# Fitting a nanobody to single-stranded DNA-binding protein

The surface this nanobody covers on single-stranded DNA-binding protein has two parts: one face of a helix near the start of the chain, and a neighbouring beta strand that runs into a glycine-rich stretch.

Target sequence: MPIEDYSAAAQKIAAFLKILTTTGGLRLKYRITAGSGAADPDKLEAREIYVELAGPDAGLLTQRGGELLRALEHVAAKIIRLENEEHDKVSFDANQFKAIRARELRLAAETAAERVRKTGQPFSFAPASSRERRMLHLAFRGYDDLETSSTGEGNFRFVVAYPKGYDTSKLASLSAARPATGRPERSGGRGRR

Starting nanobody: EVQLVESGGRLVRTGGSLRLSCAASGFTFSDYSMGWFRQAPGKEREVVAAIFKGADITWHADFVKGRFTISRDNAKNTVYLQMNSLKPEDTAVYYCAATSSDSFDKLKEYDYWGQGTQVTVSS

This is the structural model for those sequences.
């Protein structure tokens, strides 16, 4: 469902950014485009509101694979009350990070494809956004001997690449593996379990 | 007296570019959102693009598809529409308009209107 009131939504996002750039001390300038003018020409995101960030502190947004940039997108989506599956209706970018990230993912896909061909075993990518997962799927379309799928939930969804004909029931066991979280552990990994 | 004066409309060929300007007077320009609208013969007037009074927020209609860009210069009390990749379907009278409403993307909220400037795109 499209955003009902673009002017109101964009103004709420601008108010949030104003706080970040004044009280928050981030040296950023921003431009907000709403409506069809925000549309993604590659159609990788729904993108109904597009926020372009620049300035001396823009590099902070793109560090660690764009962690802060994605956090700002998430907060903006919550401010305008988007449902979880609608989050890509708001898109932030800084210093062409999204284009640079796309190139990184294409190179990673080439490396992964080579490894899958050599080993016959699946390769799991790190959790990624819907846009990034779509880019990975597209990167593998040139490999007739390989397939890909997305698995996991929400923010933890990731792409797995594997040979055509691979037993997909074995992929389910990969996605069922869980880290040893919830152990406070106690540190203790001593076999008492 | 509020005045909005459009300029820059002319005949251009398909694929060409054109920049429209709208000089505003008679009100505090920075307190108003500005919009460009168009009306082709026999059609209803429609919003092309709009730019907000309080922040760098812009809105563009679906048919623009990235071809047009609205901007404003508050020091010169002027709003602009850069039009690229023009098509015969863009032939219309283009109007500049102003509103103090926060709902700057809606035609019915606009209070002040210019006289219009004709844009004609030939095959």
């Amino acid at each position: 469902m499209p955003i009902e009131d673009y002017s109101a939504a964009a103004q709420k996002i601008a108010a949030f950014l104003k706080i970040l750039t004044t009280t928050g001390g981030l040296r950023l300038k921003y431009r907000i485009t709403a409506g069809s003018g925000a549309a993604d020409p590659d159609k990788l995101e729904a993108r109904e509101i597009y926020v372009e960030l620049a300035g001396p502190d823009a590099g902070l947004l793109t560090q660690r694979g764009g962690e802060l940039l994605r956090a700002l997108e998430h907060v903006a989506a919550k401010i305008i009350r988007l449902e979880n599956e609608e989050h890509d209706k708001v898109s932030f970018d800084a210093n062409q990070f999204k284009a640079i990230r796309a190139r990184e993912l294409r190179l990673a896909a080439e490396t992964a494809a080579e490894r899958v061909r050599k080993t016959g075993q699946p390769f799991s990518f790190a959790p990624a956004s819907s846009r990034e997962r779509r880019m990975l799927h597209l990167a593998f379309r040139g490999y007739d001997d390989l397939e890909t799928s997305s698995t996991g939930e929400g923010n933890f969804r990731f792409v797995v690449a594997y040979p055509k004909g691979y037993d997909t029931s074995k992929l389910a066991s990969l996605s069922a593996a869980r880290p040893a979280t919830g152990r406070p552990e106690r540190s203790g990994g001593r076999g008492r379990r | 007296e509020v005045q909005l004066v459009e300029s820059g409309g002319r005949l251009v060929r398909t694929g060409g570019s054109l920049r429209l300007s709208c000089a505003a007077s008679g009100f505090t320009f920075s307190d108003y959102s500005m919009g460009w609208f168009r009306q082709a013969p026999g059609k209803e007037r429609e919003v092309v693009a709009a730019i907000f009074k309080g922040a760098d927020i812009t809105w563009h209609a679906d048919f623009v598809k990235g071809r047009f860009t609205i901007s404003r210069d508050n020091a010169k009390n002027t709003v602009y529409l850069q039009m690229n990749s023009l098509k015969p379907e863009d032939t219309a009278v283009y109007y500049c308009a102003a509103t103090s409403s926060d709902s700057f993307d809606k035609l019915k909220e606009y209070d002040y209107w210019g006289q219009g400037t004709q844009v004609t795109v030939s095959s």

All structures here are computer models, and every effect on binding is predicted from them, not measured. Residues are numbered sequentially along each chain, without an antibody scheme.

The binder's CDR2 loop lies along the strand, with D56 and T58 pairing backbone to backbone with target I32 and A34. Framework residues continue to target S36, while CDR3 meets the helix at target S7 and Q11. Every mutation is in the binder, and each mutant is compared with the parent, the best design so far.

## F52->P + S103->R

F52 in CDR2 rests on target Q11, and S103 in CDR3 grazes target S7. What happens with proline and arginine in their places?

The result is a predicted loss. The mutant has no reliable modelled position on the target, so its contacts are unknown. Proline may distort CDR2, but arginine could also be responsible.

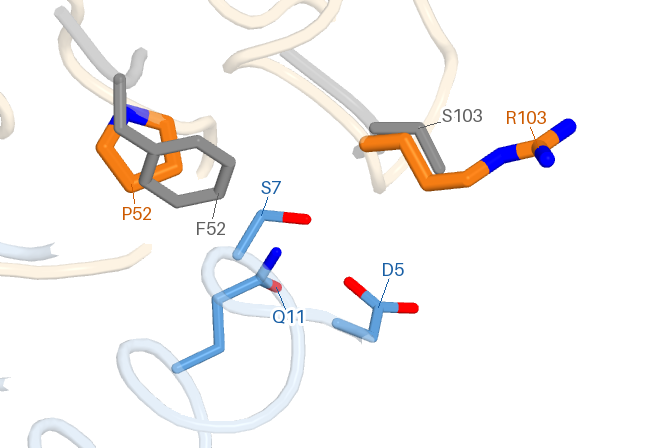
F52->P + S103->R near target D5, S7 and Q11, with old side chains gray, new ones orange and target residues blue. Only one of the repeated predictions is pictured each time, with dashes for its possible hydrogen bonds; the text goes by what most predictions agree on, which may be fewer bonds.

## I57->T + S103->H

I57 in CDR2 touches target A10, Q11 and I32, spanning helix and strand. Can threonine do that job while histidine replaces S103 beside target S7?

A large loss is predicted, and the binding geometry is uncertain. Threonine is smaller and more polar, so it plausibly fills this mostly hydrophobic space less well, though histidine's share is unknown.

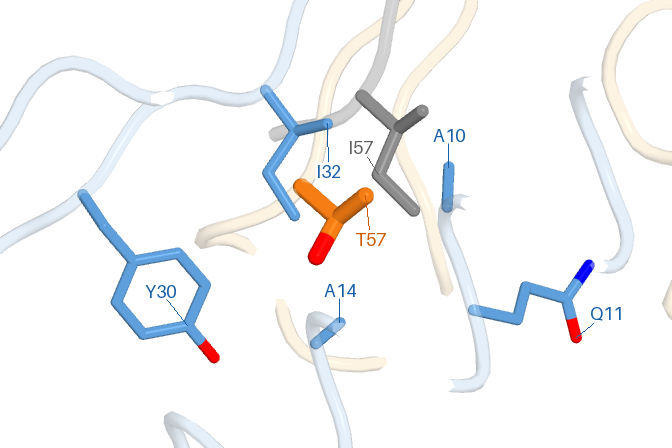
I57->T among target A10, Q11, A14, Y30 and I32.

## S103->Y + D105->S

In CDR3, S103 skims target S7, and D105 sits near another negative charge, target D5. How do tyrosine and a neutral serine fare?

They bring a predicted loss, with no dependable structure to explain it. All three mutants so far enlarge S103, which may mean space is limited, but each has a second mutation.

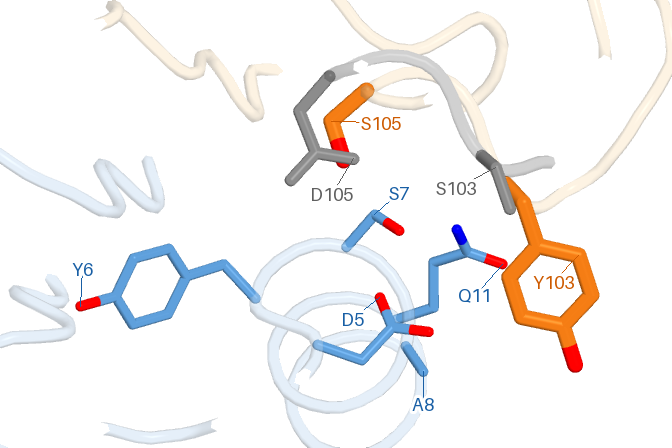
S103->Y + D105->S beside target D5, Y6, S7, A8 and Q11.

## W59->F + D111->K

W59 in CDR2 lies against target Y6 and A34, while D111 in CDR3 has no lasting contact with the target. What do a smaller ring and a reversed charge do?

They give a large predicted gain, and this mutant becomes the parent. F59 touches target Y6 and G35, and binder H60 adds a backbone hydrogen bond to target A34. The smaller ring may let the backbones settle together. K111 finds no steady partner, but an indirect contribution remains possible.

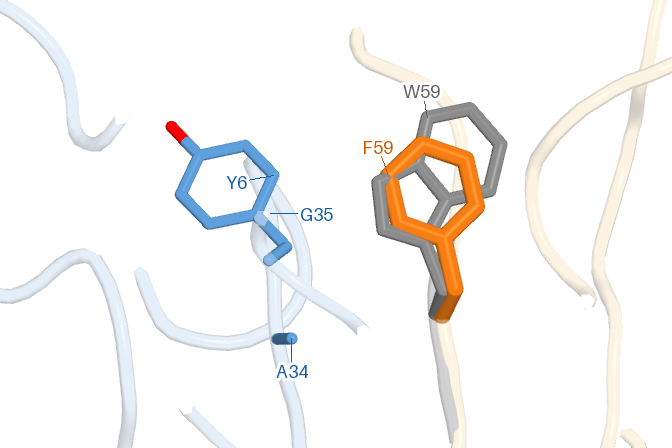
W59->F with target Y6, A34 and G35.

## D56->Y + F104->Q

D56 leans on target R31 and bonds to the backbone of target I32, while F104 in CDR3 covers target S7. Do tyrosine and glutamine suit these sites?

The predicted loss is large. Y56 keeps the backbone bond but shifts to target Y30, and Q104 hydrogen-bonds to target S7. The new polar bonds may not repay the removal of an aromatic surface, and leaving target R31 could also cost something.

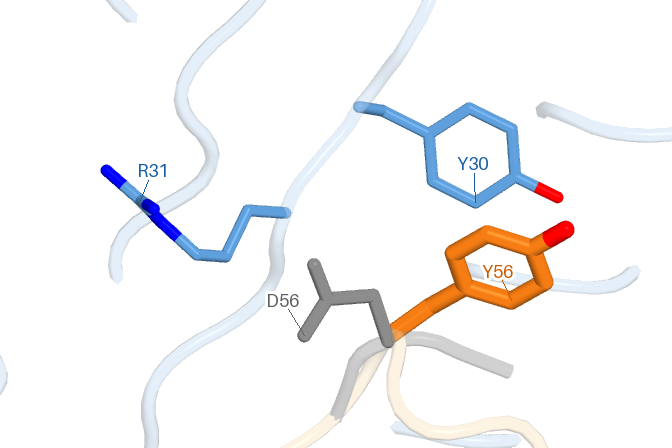
D56->Y beside target Y30 and R31.

## D56->E + F59->W

Suppose D56, against target R31, becomes a longer acid, and F59, against target Y6 and G35, returns to tryptophan. Which way does the prediction move?

It moves to a loss. E56 retains the backbone bond to target I32 but no longer rests on R31, and W59 exchanges target G35 for A34. Either change in fit could account for the result.

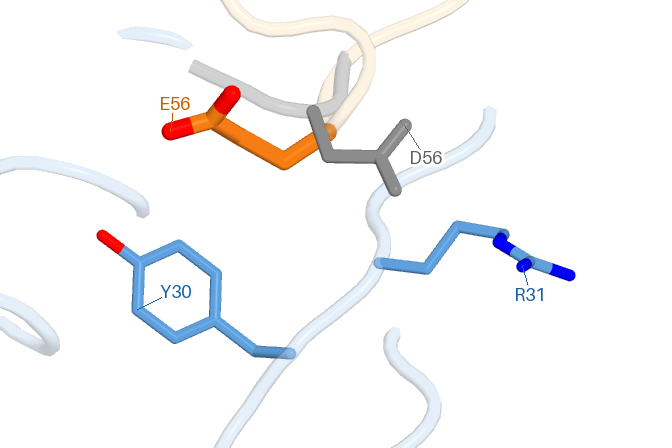
D56->E next to target Y30 and R31.

## F52->R + F59->W

F52 contacts target Q11, and F59 contacts target Y6 and G35. What if the first becomes arginine and the second tryptophan?

This pair yields a predicted loss. R52 still reaches target Q11, W59 touches target Y6 and A34, and binder D56 slips off target R31. The bulkier ring is one suspect, and a flexible, charged replacement for F52 is another.

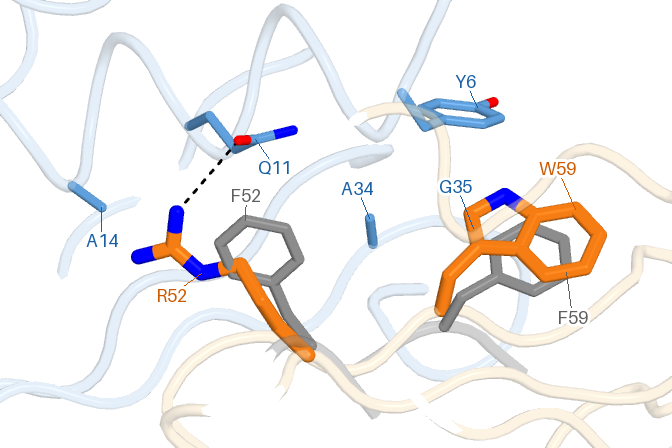
F52->R + F59->W with target Y6, Q11, A14, A34 and G35.

## F59->W + D102->S

D102 in CDR3 makes a backbone hydrogen bond to target Q11. How does serine do there when tryptophan replaces F59 against target Y6 and G35?

A loss is predicted. S102 preserves the bond, W59 meets target Y6 and A34, and binder D56 moves from target R31 to Y30. Since the bond survives, suspicion falls more on tryptophan, without proof.

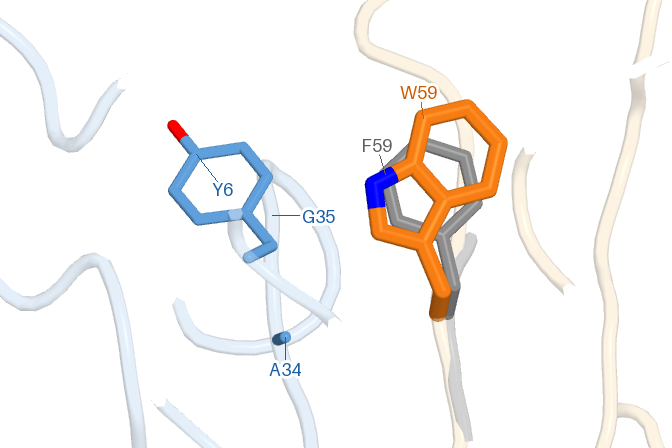
F59->W beside target Y6, A34 and G35.

## F52->L + F59->W

Can leucine stand in for F52 on target Q11, with tryptophan taking over from F59 at target Y6 and G35?

The mutant shows a predicted loss. L52 stays against target Q11, and W59 again prefers target A34 to G35. Tryptophan has now lost alongside several different partners, which suggests a cost of its own.

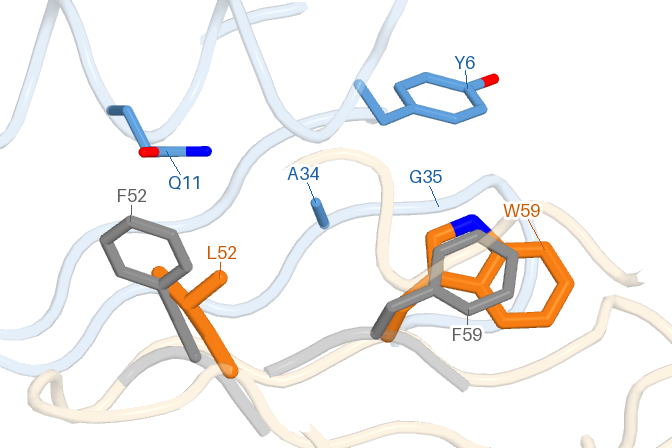
F52->L + F59->W near target Y6, Q11, A34 and G35.

## D102->R + F104->S

D102 bonds through its backbone to target Q11, and F104 lies over target S7. What follows from putting arginine and serine along this helix?

A large predicted loss follows. R102 adds a hydrogen bond to target Q11, S104 makes a backbone bond to target S7, and binder F52 now touches S7 too. As with glutamine at 104, extra polar contacts seem a poor exchange for the ring.

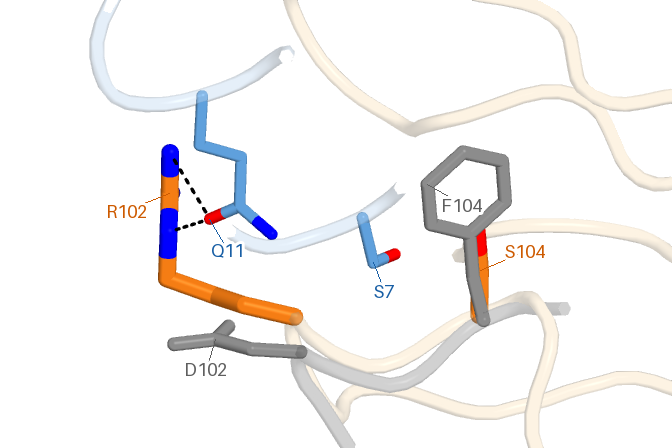
D102->R + F104->S with target S7 and Q11.

## T58->E + F59->W

T58 pairs with the backbone of target I32 and A34, close to target R31. How does glutamate fare there, with tryptophan replacing F59 at target Y6 and G35?

Together they cause a large predicted loss. E58 keeps the pairing and forms a salt bridge with target R31, and binder I57 reaches target A14. However, W59 only brushes target A34 and G35, and binder H60 loses its bond to A34. A surface salt bridge probably cannot offset a ring displaced from target Y6.

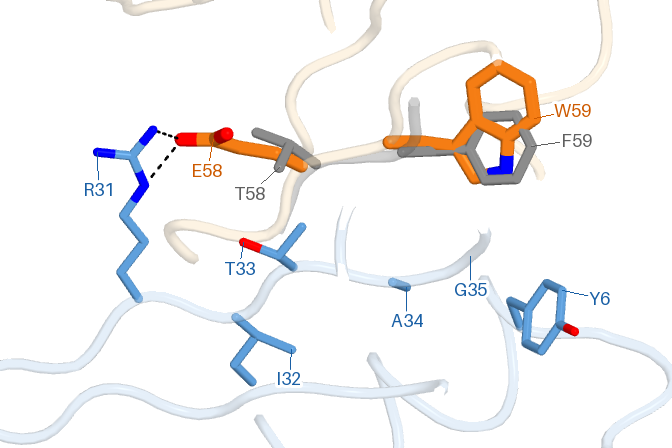
T58->E + F59->W with target Y6 and R31 through G35.

## D56->I + F104->Q

D56 sits against target R31 and pairs with I32, while F104 meets target S7. What comes of a branched hydrophobic residue at 56 and glutamine at 104?

The prediction is a large loss, without a trustworthy arrangement of the complex. Removing F104 is the recurring feature, although isoleucine may add a penalty.

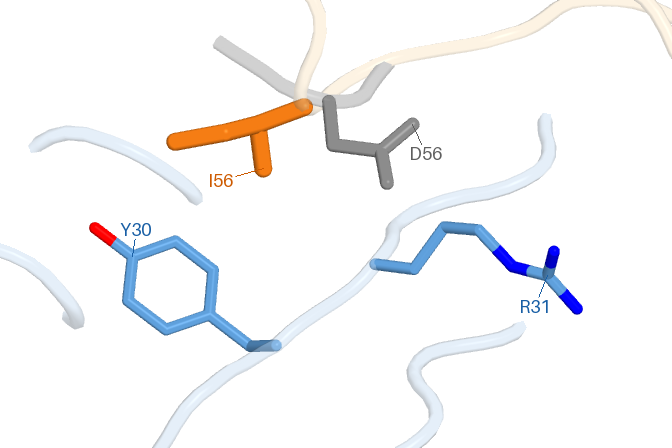
D56->I near target Y30 and R31.

## D56->L + D102->L

D56 touches target R31, and both D56 and D102 make backbone bonds, to target I32 and Q11 respectively. What if both acids become leucine?

Predicted binding is essentially unchanged, and the parent stays. Both backbone bonds persist, L56 turns to target Y30, and binder H60 gains contact with target G37. Neither charge appears essential, perhaps because these bonds need only the main chain.

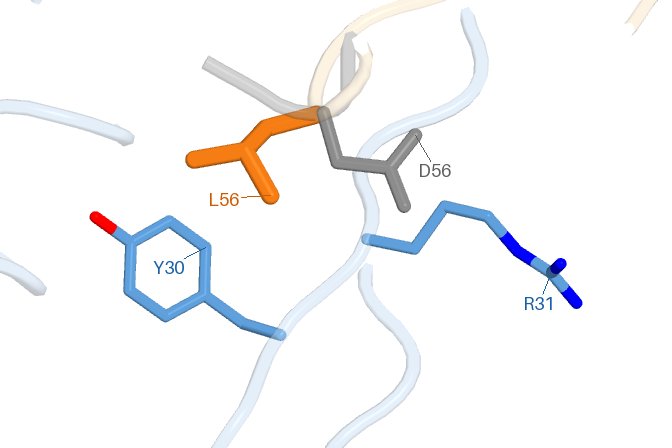
D56->L beside target Y30 and R31.

## F52->Y + D105->G

F52 rests on target Q11. In this parent, D105 hydrogen-bonds to target S7 while lying near target D5. What is the effect of adding a hydroxyl to the first and removing the side chain of the second?

It is a large predicted loss, and the binder cannot be placed with confidence. The hydroxyl may crowd the site, or glycine may loosen CDR3, but there are no contacts to decide between them.

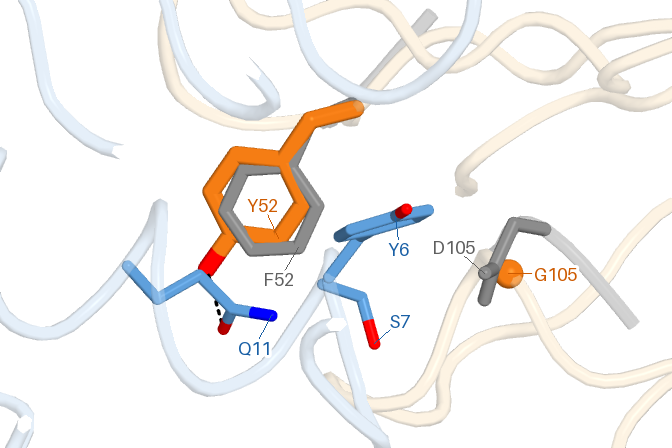
F52->Y + D105->G with target Y6, S7 and Q11.

## F52->Y + T58->F

Tyrosine again replaces F52 at target Q11, while phenylalanine replaces T58, the backbone partner of target I32 and A34. How does this combination do?

It comes out as a predicted loss. Y52 hydrogen-bonds to target Q11, binder D102 presses on the same residue, and F58 lies against target R31. Binder H60, though, loses its bond to target A34, as it did in the E58 mutant, and that may outweigh the additions.

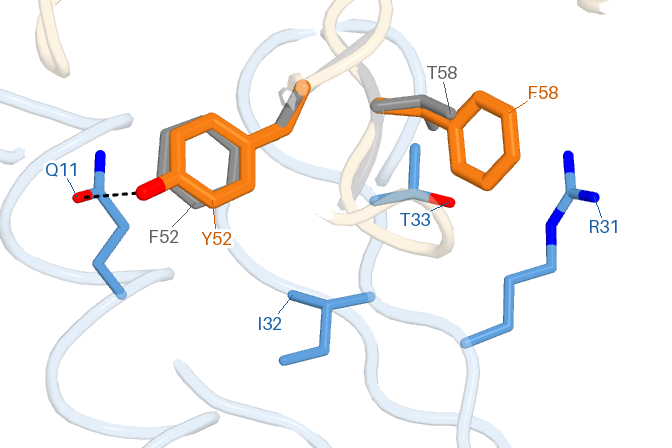
F52->Y + T58->F with target Q11, R31, I32 and T33.

## T58->R + D105->G

T58 pairs with target I32 and A34, and D105 bonds to target S7 near D5. What do arginine and glycine make of these positions?

The prediction is a draw, so the parent is kept. R58 holds the pairing and lies against target R31 despite their like charges, G105 has no stable contact, and binder A55 reaches target Y30. Gains and costs may cancel. Glycine's tolerance here casts more suspicion on Y52 in the earlier mutant that combined them.

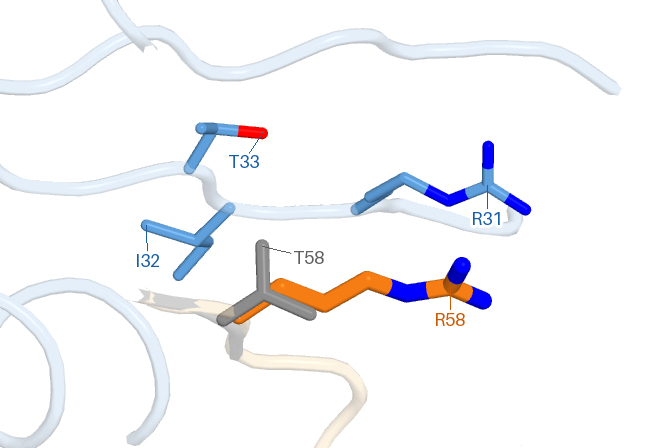
T58->R alongside target R31, I32 and T33.

## F59->Y + E109->A

F59 contacts target Y6 and G35, whereas E109 in CDR3 has no consistent target partner. What happens when the ring takes a hydroxyl and the acid shrinks to alanine?

A gain is predicted, making this mutant the parent. Y59 touches target Y6, A34 and G35 together, and binder H60 meets target G37. Tyrosine may extend the ring's reach without tryptophan's width, although A109 could help indirectly.

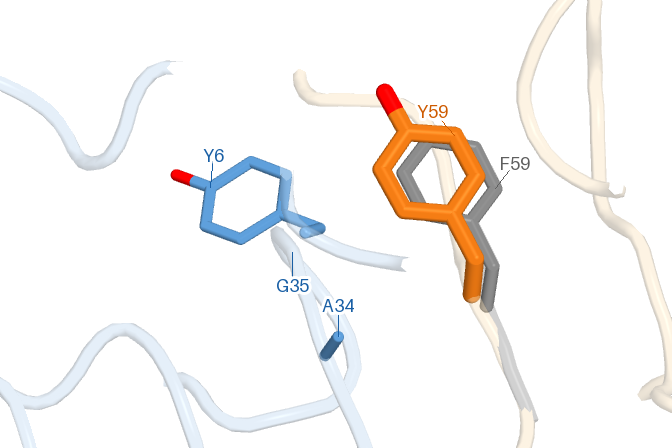
F59->Y with target Y6, A34 and G35.

## What this target wants from a binder

The best design carries W59->Y + E109->A + D111->K. It shows a large predicted gain over the start, with an interface modelled at moderate confidence.

Final nanobody: EVQLVESGGRLVRTGGSLRLSCAASGFTFSDYSMGWFRQAPGKEREVVAAIFKGADITYHADFVKGRFTISRDNAKNTVYLQMNSLKPEDTAVYYCAATSSDSFDKLKAYKYWGQGTQVTVSS

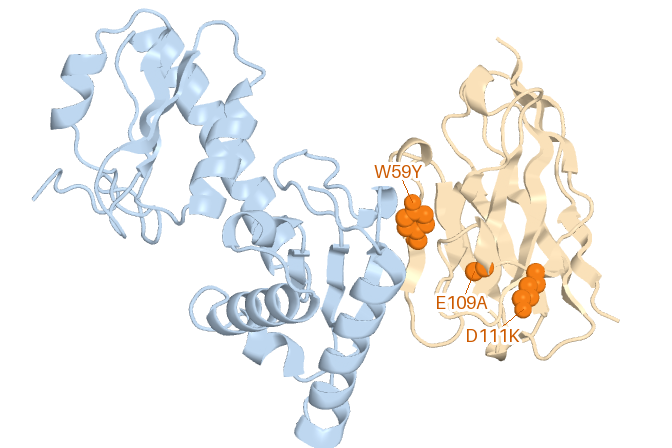
The final complex, with the target pale blue, the binder pale orange and the side chains that differ from the start as orange spheres.

The predictions favor backbone pairing from binder positions 56, 58 and 60 to target I32, A34 and S36. Beside it, they favor a single aromatic ring at 59 against target Y6, with tyrosine in the best design and tryptophan the one to avoid. Both gains also removed a CDR3 acid with no steady target contact, so the effects of ring and charge cannot be separated.

On the helix, the predictions favor keeping hydrophobic side chains: binder F52 on target Q11, I57 between target A10, Q11 and I32, and F104 over target S7. Every mutant that replaced one of these lost ground, though always with a second mutation. The same caution applies to keeping binder S103 small.

Binder positions 56, 58, 102 and 105 tolerate some substitutions, without a predicted benefit. New hydrogen bonds or salt bridges are disfavored when they come at the expense of aromatic contact or backbone pairing.